Designing a nanobody against a bacterial toxin

The target, a bacterial toxin or one domain of it: MPEILIRPRAREDLKAIWRYTLRQWGERQADLYLQQLDHGIRSLADFPELGVPCDQIRAGYRKLHVNRHLIFYRRDDSRVEIVRVLHQAMDIESHL

The starting nanobody, numbered sequentially rather than by an antibody scheme: EVQLVESGGGLVQPGGSLRLSCAASGFTFSDYSMAWFRQAPGKEREFVAESDTNGNTAYGASVVGRFTMSRDDSKNTVYLQMNSLRAEDTAVYYCAALNIGPGLPITRYWGQGTLVTVSS

Backbone model:
Amino acid sequence: MPEILIRPRAREDLKAIWRYTLRQWGERQADLYLQQLDHGIRSLADFPELGVPCDQIRAGYRKLHVNRHLIFYRRDDSRVEIVRVLHQAMDIESHL
Amino acid sequence: EVQLVESGGGLVQPGGSLRLSCAASGFTFSDYSMAWFRQAPGKEREFVAESDTNGNTAYGASVVGRFTMSRDDSKNTVYLQMNSLRAEDTAVYYCAALNIGPGLPITRYWGQGTLVTVSS
Repeated sequence: MPEILIRPRAREDLKAIWRYTLRQWGERQADLYLQQLDHGIRSLADFPELGVPCDQIRAGYRKLHVNRHLIFYRRDDSRVEIVRVLHQAMDIESHL
Repeated sequence: EVQLVESGGGLVQPGGSLRLSCAASGFTFSDYSMAWFRQAPGKEREFVAESDTNGNTAYGASVVGRFTMSRDDSKNTVYLQMNSLRAEDTAVYYCAALNIGPGLPITRYWGQGTLVTVSS
């Protein structure tokens, strides 16, 4: 079973998303939203090709769309590496 | 053992002020975001204020401009200065420590709460 590794920058992305959602919509919504992202990330252990290839942005990267965010990751036979979690409206190339 | 102990709640007239305190122990205080929440009878718990580990503060829309949060890392204590109090501010106020460190899910510790009643 592939191991999920979350890069420090992706961890910071997730913390910022949770904090922003907490401030805007409250604790329950922030928890629910983070659970959706977590579920998406965990599904990549079982289905590492679930995300769409985005080689035009970065070779070897894939993106998984969860709600309003894109989870950018790379994979090999033994692990899935979560690189960033960015809002779908961001200029992705400048933030990778 | 993690402990968060709120104090400073009480009865106050509309337009009045109160200062809440929360003394924390059992964790590395500077590593946690600290927050205030409140819960009025029959309502969901509401975000009031947060002071993150970088010294940034943020407030819920219903209290911005009236409440001020501060933290004193040397005393492991956070404060909530509540001014221009209104009847709708009546609630139990909870201190929380939020571990937004490595990992999912977010870890939270809660105090027992302190009652603030705003009434004529």

Every structure here, and every gain, loss or tie, is a computed prediction rather than a measurement.

1. G103D, in CDR3, scored below the starting nanobody, which served as the first parent. The replacement put a negative charge where a flexible glycine had been. Neither version settled into a reliable position on the toxin, so no contacts could explain the difference, and the parent was kept.

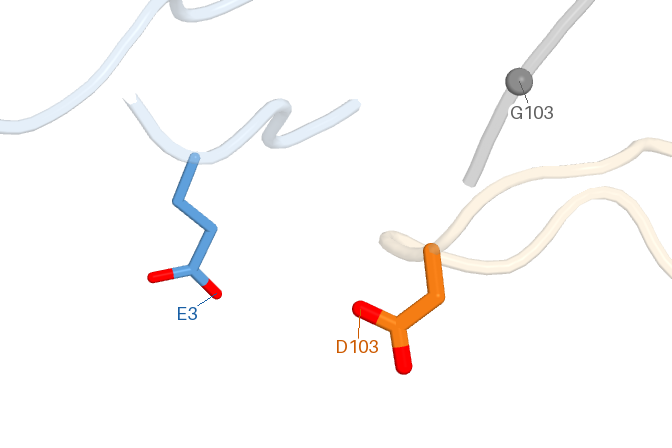
G103D near toxin E3, with the old binder laid onto the new pose; in the close-ups, old side chains are gray, new ones orange and toxin residues blue. Each close-up shows one of several predicted models, with close polar atoms joined by dashes; the text follows the consensus of the predictions, so the two can differ.

2. Y59Q in CDR2 with N99D/I100M in CDR3 made the modelled interaction stronger and gave the new parent. The nanobody now had a defined binding position. Its M100 lay against toxin K15 and W18 and made a backbone hydrogen bond to K15, while Q59 and D99 had no consistent partners. Methionine's flexible, nonpolar chain plausibly suited the indole ring and lysine stem on this helix, although the gain belonged to the three replacements together.

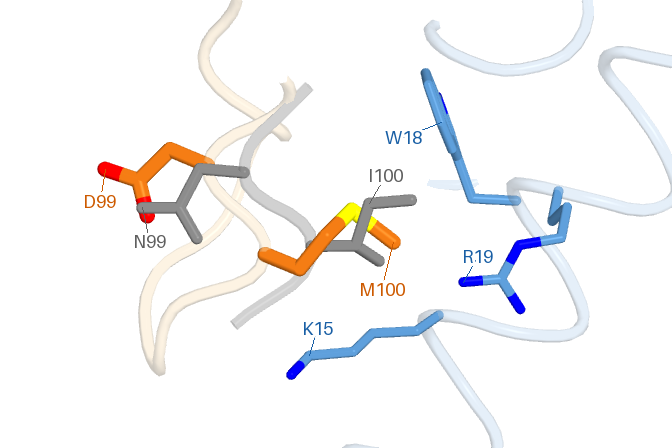
N99D and I100M, shown with toxin K15, W18 and R19.

3. E50F, in CDR2, scored far below the parent and was discarded. The nanobody's E50 had rested against toxin R19 and formed a salt bridge with it. Phenylalanine can lie along an arginine but cannot balance its charge, which may be why the variant could no longer be placed with confidence.

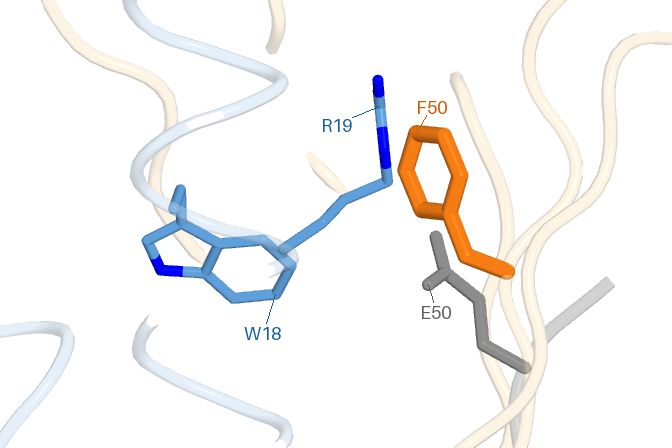
E50F, shown with toxin W18 and R19.

4. With G103D/I106W, both in CDR3, the modelled interaction grew stronger, and the pair was carried forward. The nanobody's I106 had touched only toxin W18, whereas the broader tryptophan also covered L14 and K15. D103, like the glycine before it, found no stable partner. Elsewhere, nanobody M100 lost its backbone hydrogen bond to K15, and A58 left toxin R23. The wider nonpolar contact was the likeliest source of the gain, but I106W was not tested alone.

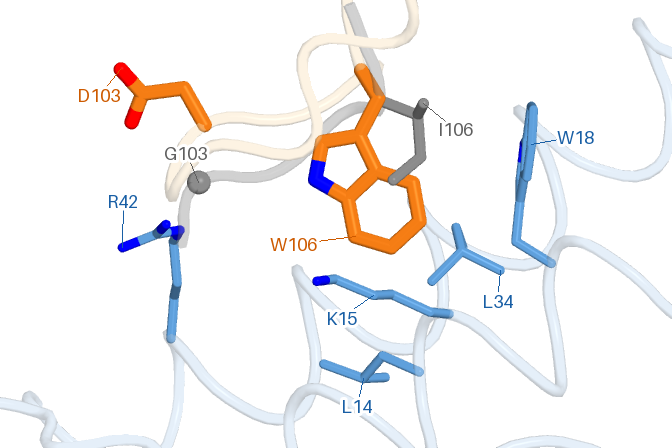
G103D and I106W, shown with toxin L14, K15, W18, L34 and R42.

5. E50W left the modelled interaction much weaker, so the parent stayed. As in trial 3, an aromatic ring displaced the glutamate paired with toxin R19, and the complex lost its defined arrangement. The similar result with different rings suggested that R19 needed an acidic partner nearby.

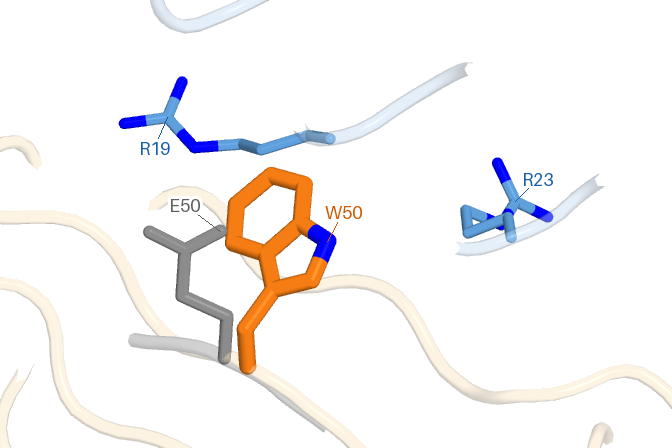
E50W, shown with toxin R19 and R23.

6. S33D/E50F, spanning CDR1 and CDR2, scored above the parent and replaced it. The nanobody's S33 had only grazed toxin R19, but D33 formed a salt bridge with it, while F50 kept the close contact that E50 had provided. Nanobody D52 also settled against R19, and A58 returned to toxin R23. E50F alone had done badly in an earlier parent, so the ring probably became acceptable once D33 took over the charge pairing.

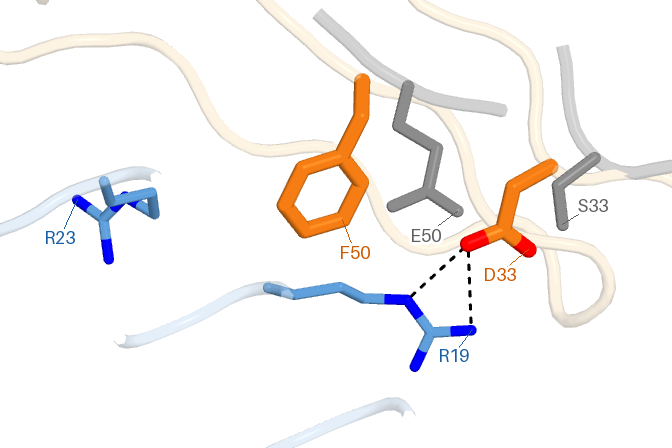
S33D and E50F, shown with toxin R19 and R23.

7. The CDR3 pair P105R/W106P scored well below the parent and was dropped. Proline at 106 touched toxin W18 and L34 but gave up the tryptophan's contacts with L14 and K15. R105 found no lasting partner, where P105 had brushed toxin Q35. New contacts from nanobody M100 to L34, and from L104 to toxin I6 and L14, did not compensate. Losing the large ring and shifting a rigid proline along the loop may both have hurt.

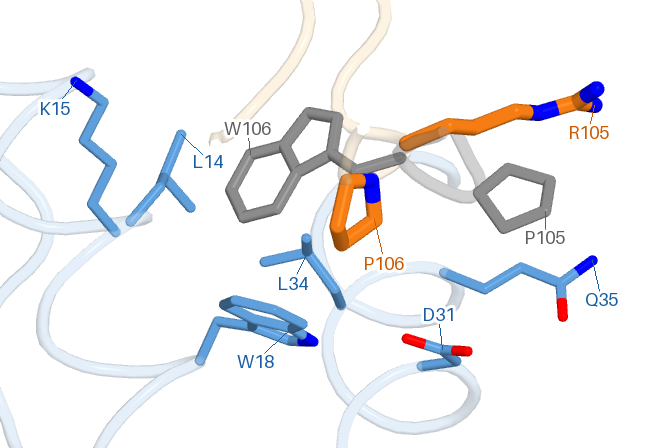
P105R and W106P, shown with toxin L14, K15, W18, D31, L34 and Q35.

8. P102W/L104Y, also in CDR3, scored about level with the parent, which was retained. The nanobody's Y104 kept leucine's contacts with toxin L34 and D38, added Q35, and hydrogen-bonded to the backbone of D31. W102 merely skimmed toxin R11, much as proline had skimmed R11 and R42. Nanobody W106 gained contact with L34, but R108 no longer lay against toxin E27. The gains and losses apparently cancelled.

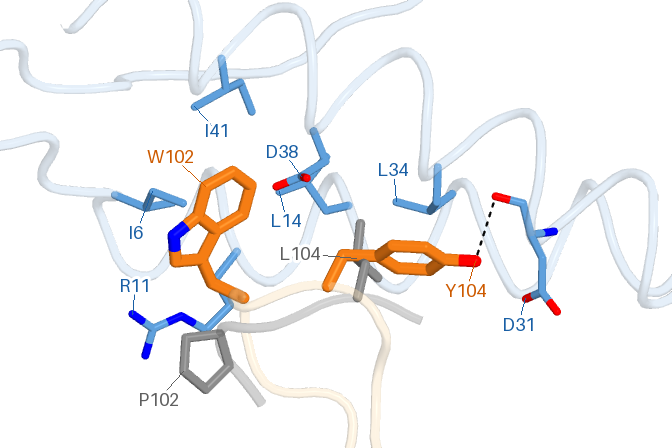
P102W and L104Y, shown with toxin R11, D31, L34 and D38 among their neighbours.

9. The modelled interaction became far weaker with F50L/R108S, and the pair was set aside. In the parent, F50 lay against toxin R19, while R108 in CDR3 formed salt bridges with toxin E27 and D31. The variant had no dependable binding position. Serine is too short and uncharged to replace those bridges, a likely cost, although the loss of the ring at 50 could also have mattered.

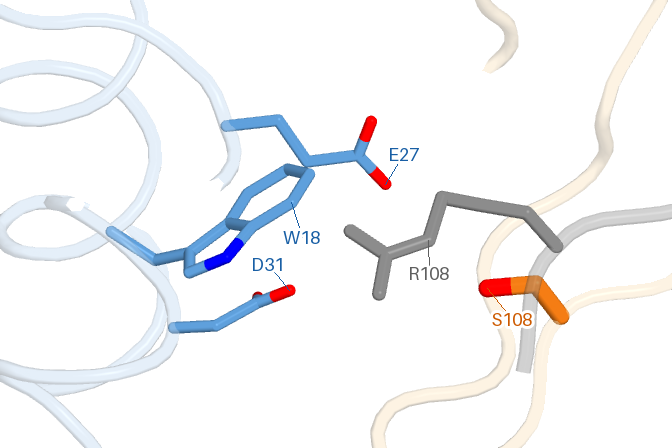
R108S, shown with toxin W18, E27 and D31.

10. F50Y/R108P likewise scored far below the parent and was not kept. Tyrosine preserved the ring at 50, yet the nanobody again could not be placed reliably. Proline removed the positive charge facing toxin E27 and D31 and constrained the backbone. Together with trial 9, this pointed to R108 as important, though both trials also altered F50.

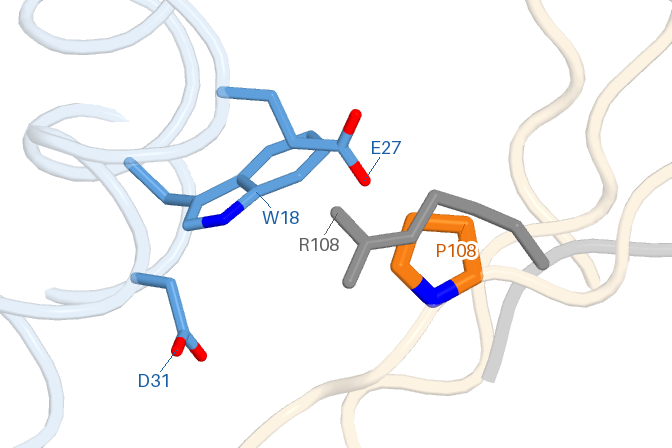
R108P, shown with toxin W18, E27 and D31.

11. Under L98P/G101R/L104V, all in CDR3, the modelled interaction weakened sharply, leaving the parent in place. The nanobody's L98 had touched toxin W18, the G101 backbone had hydrogen-bonded to R11, and L104 had lain against L34 and D38. No convincing complex remained. Shortening the leucines, stiffening the loop or bringing an arginine near toxin R11 could each have been responsible.

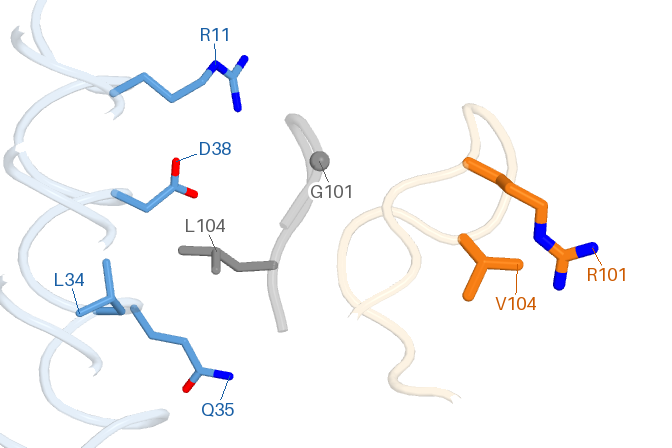
G101R and L104V, with the variant laid onto the earlier design's pose beside toxin R11, L34, Q35 and D38.

12. P105I, in CDR3, scored far above the parent and took its place. Isoleucine itself made no persistent contact, and proline had only brushed toxin Q35, so the effect seemed indirect. Nanobody D99 gained a salt bridge with toxin R11, M100 moved against R11, and D52 gained a salt bridge with R19. In exchange, M100 left toxin W18, W106 left L14, and G101 lost its backbone hydrogen bond to R11. Removing proline's backbone constraint may have let the loop settle into a better fit.

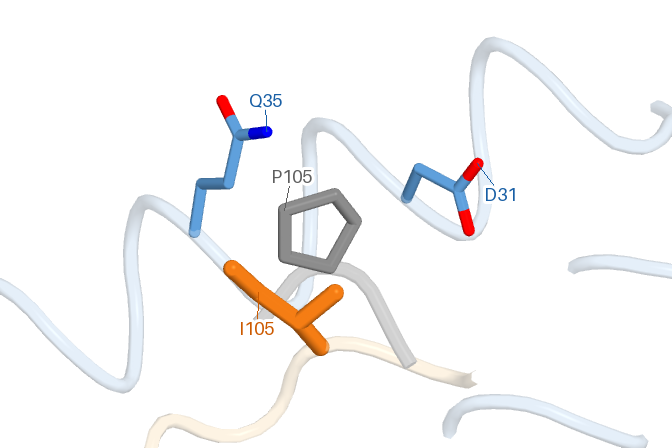
P105I, shown with toxin D31 and Q35.

13. D33Q/W106Q made the modelled interaction much weaker and was rejected. The nanobody's Q33 touched and hydrogen-bonded to toxin R19 but could not form a salt bridge. Q106 kept contact with toxin W18 and lost K15, while D99 and M100 lost their salt bridge and packing, respectively, with R11. Glutamine appeared to be a poor substitute for the charge, the broad ring or both.

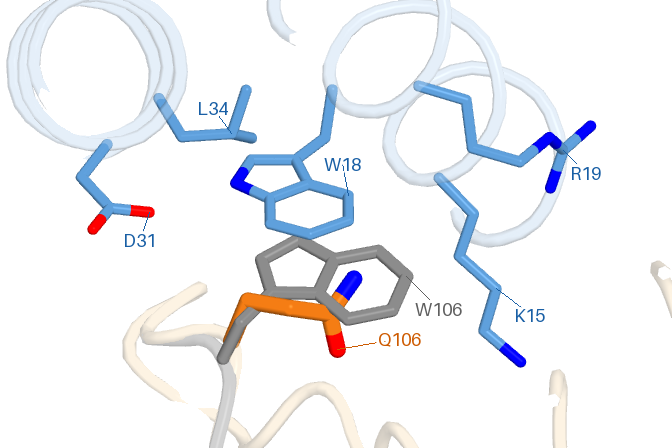
W106Q, shown with toxin K15, W18, R19, D31 and L34.

14. D52L/L104F fell far below the parent's score, and the parent stood. In CDR2, L52 still touched toxin R19 but lacked the aspartate's salt bridge. F104 kept toxin L14 and D38 and reached I6, at the expense of L34 and L37. The bridge from nanobody D99 to R11 and the contact from M100 to L14 also disappeared. Since a ring at 104 had been tolerated in trial 8, the lost charge was a plausible culprit, though that trial had a different parent.

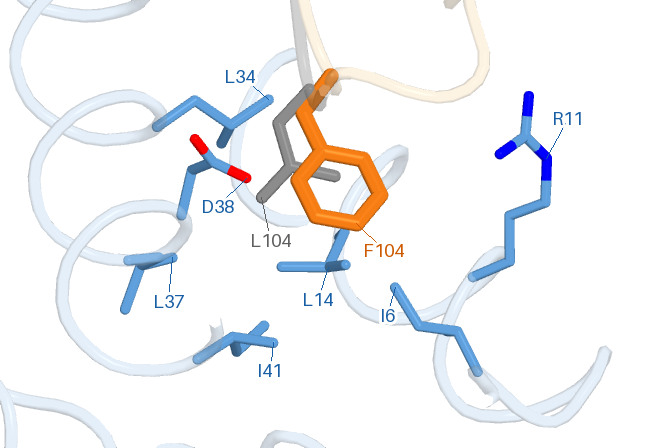
L104F, shown with toxin I6, R11, L14, L34, L37, D38 and I41.

15. F50D/D103P/L104I gave a far weaker modelled interaction and was not adopted. Locally, the contacts looked favorable. The nanobody's D50 formed salt bridges with toxin R19 and R23, and P103 rested on R42, which D103 had only grazed. I104 kept leucine's partners and added toxin I41 and a backbone hydrogen bond to D38. However, nanobody D52 lost its packing on R19, Q59 its backbone hydrogen bond to R23, and D99 its bridge to R11. Those losses may have outweighed the additions, but the contacts did not clearly explain so large a drop.

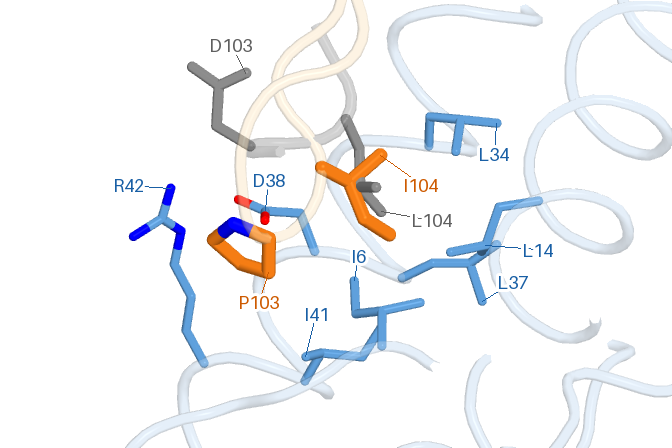
D103P and L104I, shown with toxin L14, L34, L37, D38, I41 and R42 among their neighbours.

16. D33S/Q59Y/I105P scored far below the parent and was discarded. These returns to starting residues removed the salt bridge from nanobody D33 to toxin R19, changed the residue that made a backbone hydrogen bond to R23, and restored the CDR3 proline. The binding position became uncertain. This agreed with trials 6 and 12, and F50 was again without D33 beside it, but the individual effects could not be separated.

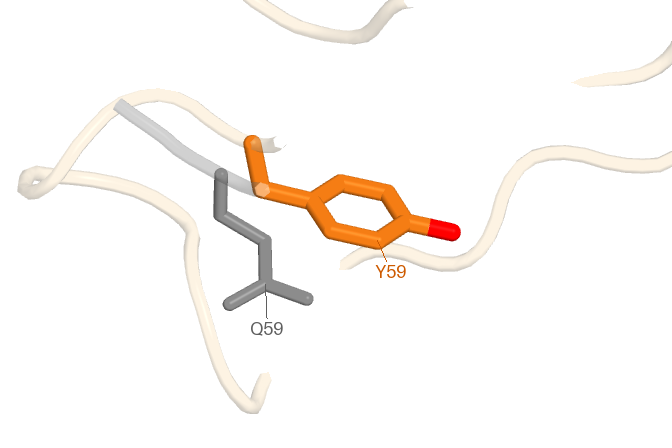
Q59Y, with no toxin residue close enough to be drawn.

The best design was the one from trial 12, carrying S33D/E50F/Y59Q/N99D/I100M/G103D/P105I/I106W. It scored far above the starting nanobody and had a confidently predicted interface.

Its sequence: EVQLVESGGGLVQPGGSLRLSCAASGFTFSDYDMAWFRQAPGKEREFVAFSDTNGNTAQGASVVGRFTMSRDDSKNTVYLQMNSLRAEDTAVYYCAALDMGPDLIWTRYWGQGTLVTVSS

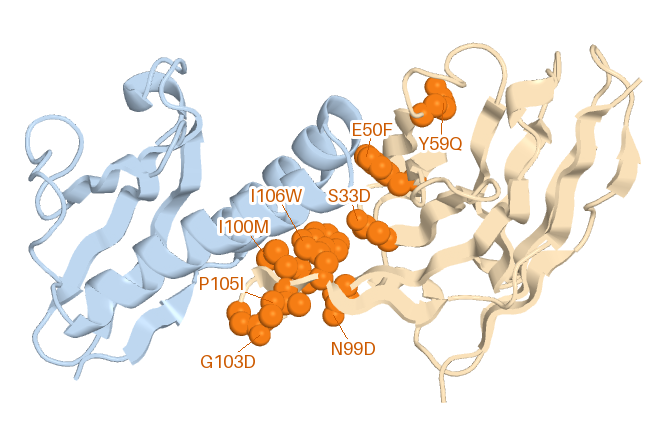
The whole final complex, with the toxin in pale blue, the nanobody in pale orange and side chains that differ from the start as orange spheres.

The predictions favor a binder that pairs the charges on the toxin's helices and covers the nonpolar surface between them. Toxin R19 is best met by acidic D33 and D52 with F50 alongside, and toxin R11 by D99. Toxin E27 and D31 call for positive charge, supplied by nanobody R108, with framework R45 also pairing with E27. Nonpolar side chains suit the patch formed by toxin L14, the stem of K15, W18, L34 and L37, which nanobody L98, M100, L104 and the broad W106 share. Framework F37 and F47 cover toxin L22, and Q59 makes a backbone hydrogen bond to R23. At nanobody position 105, isoleucine is preferred to proline despite making no steady contact.

The predictions argue against leaving R19 short of acidic partners and, less directly, against removing R108 or shrinking W106. They also caution against adding local contacts at the cost of established ones, since the salt bridge from D99 to toxin R11 disappeared in several variants with much weaker modelled binding.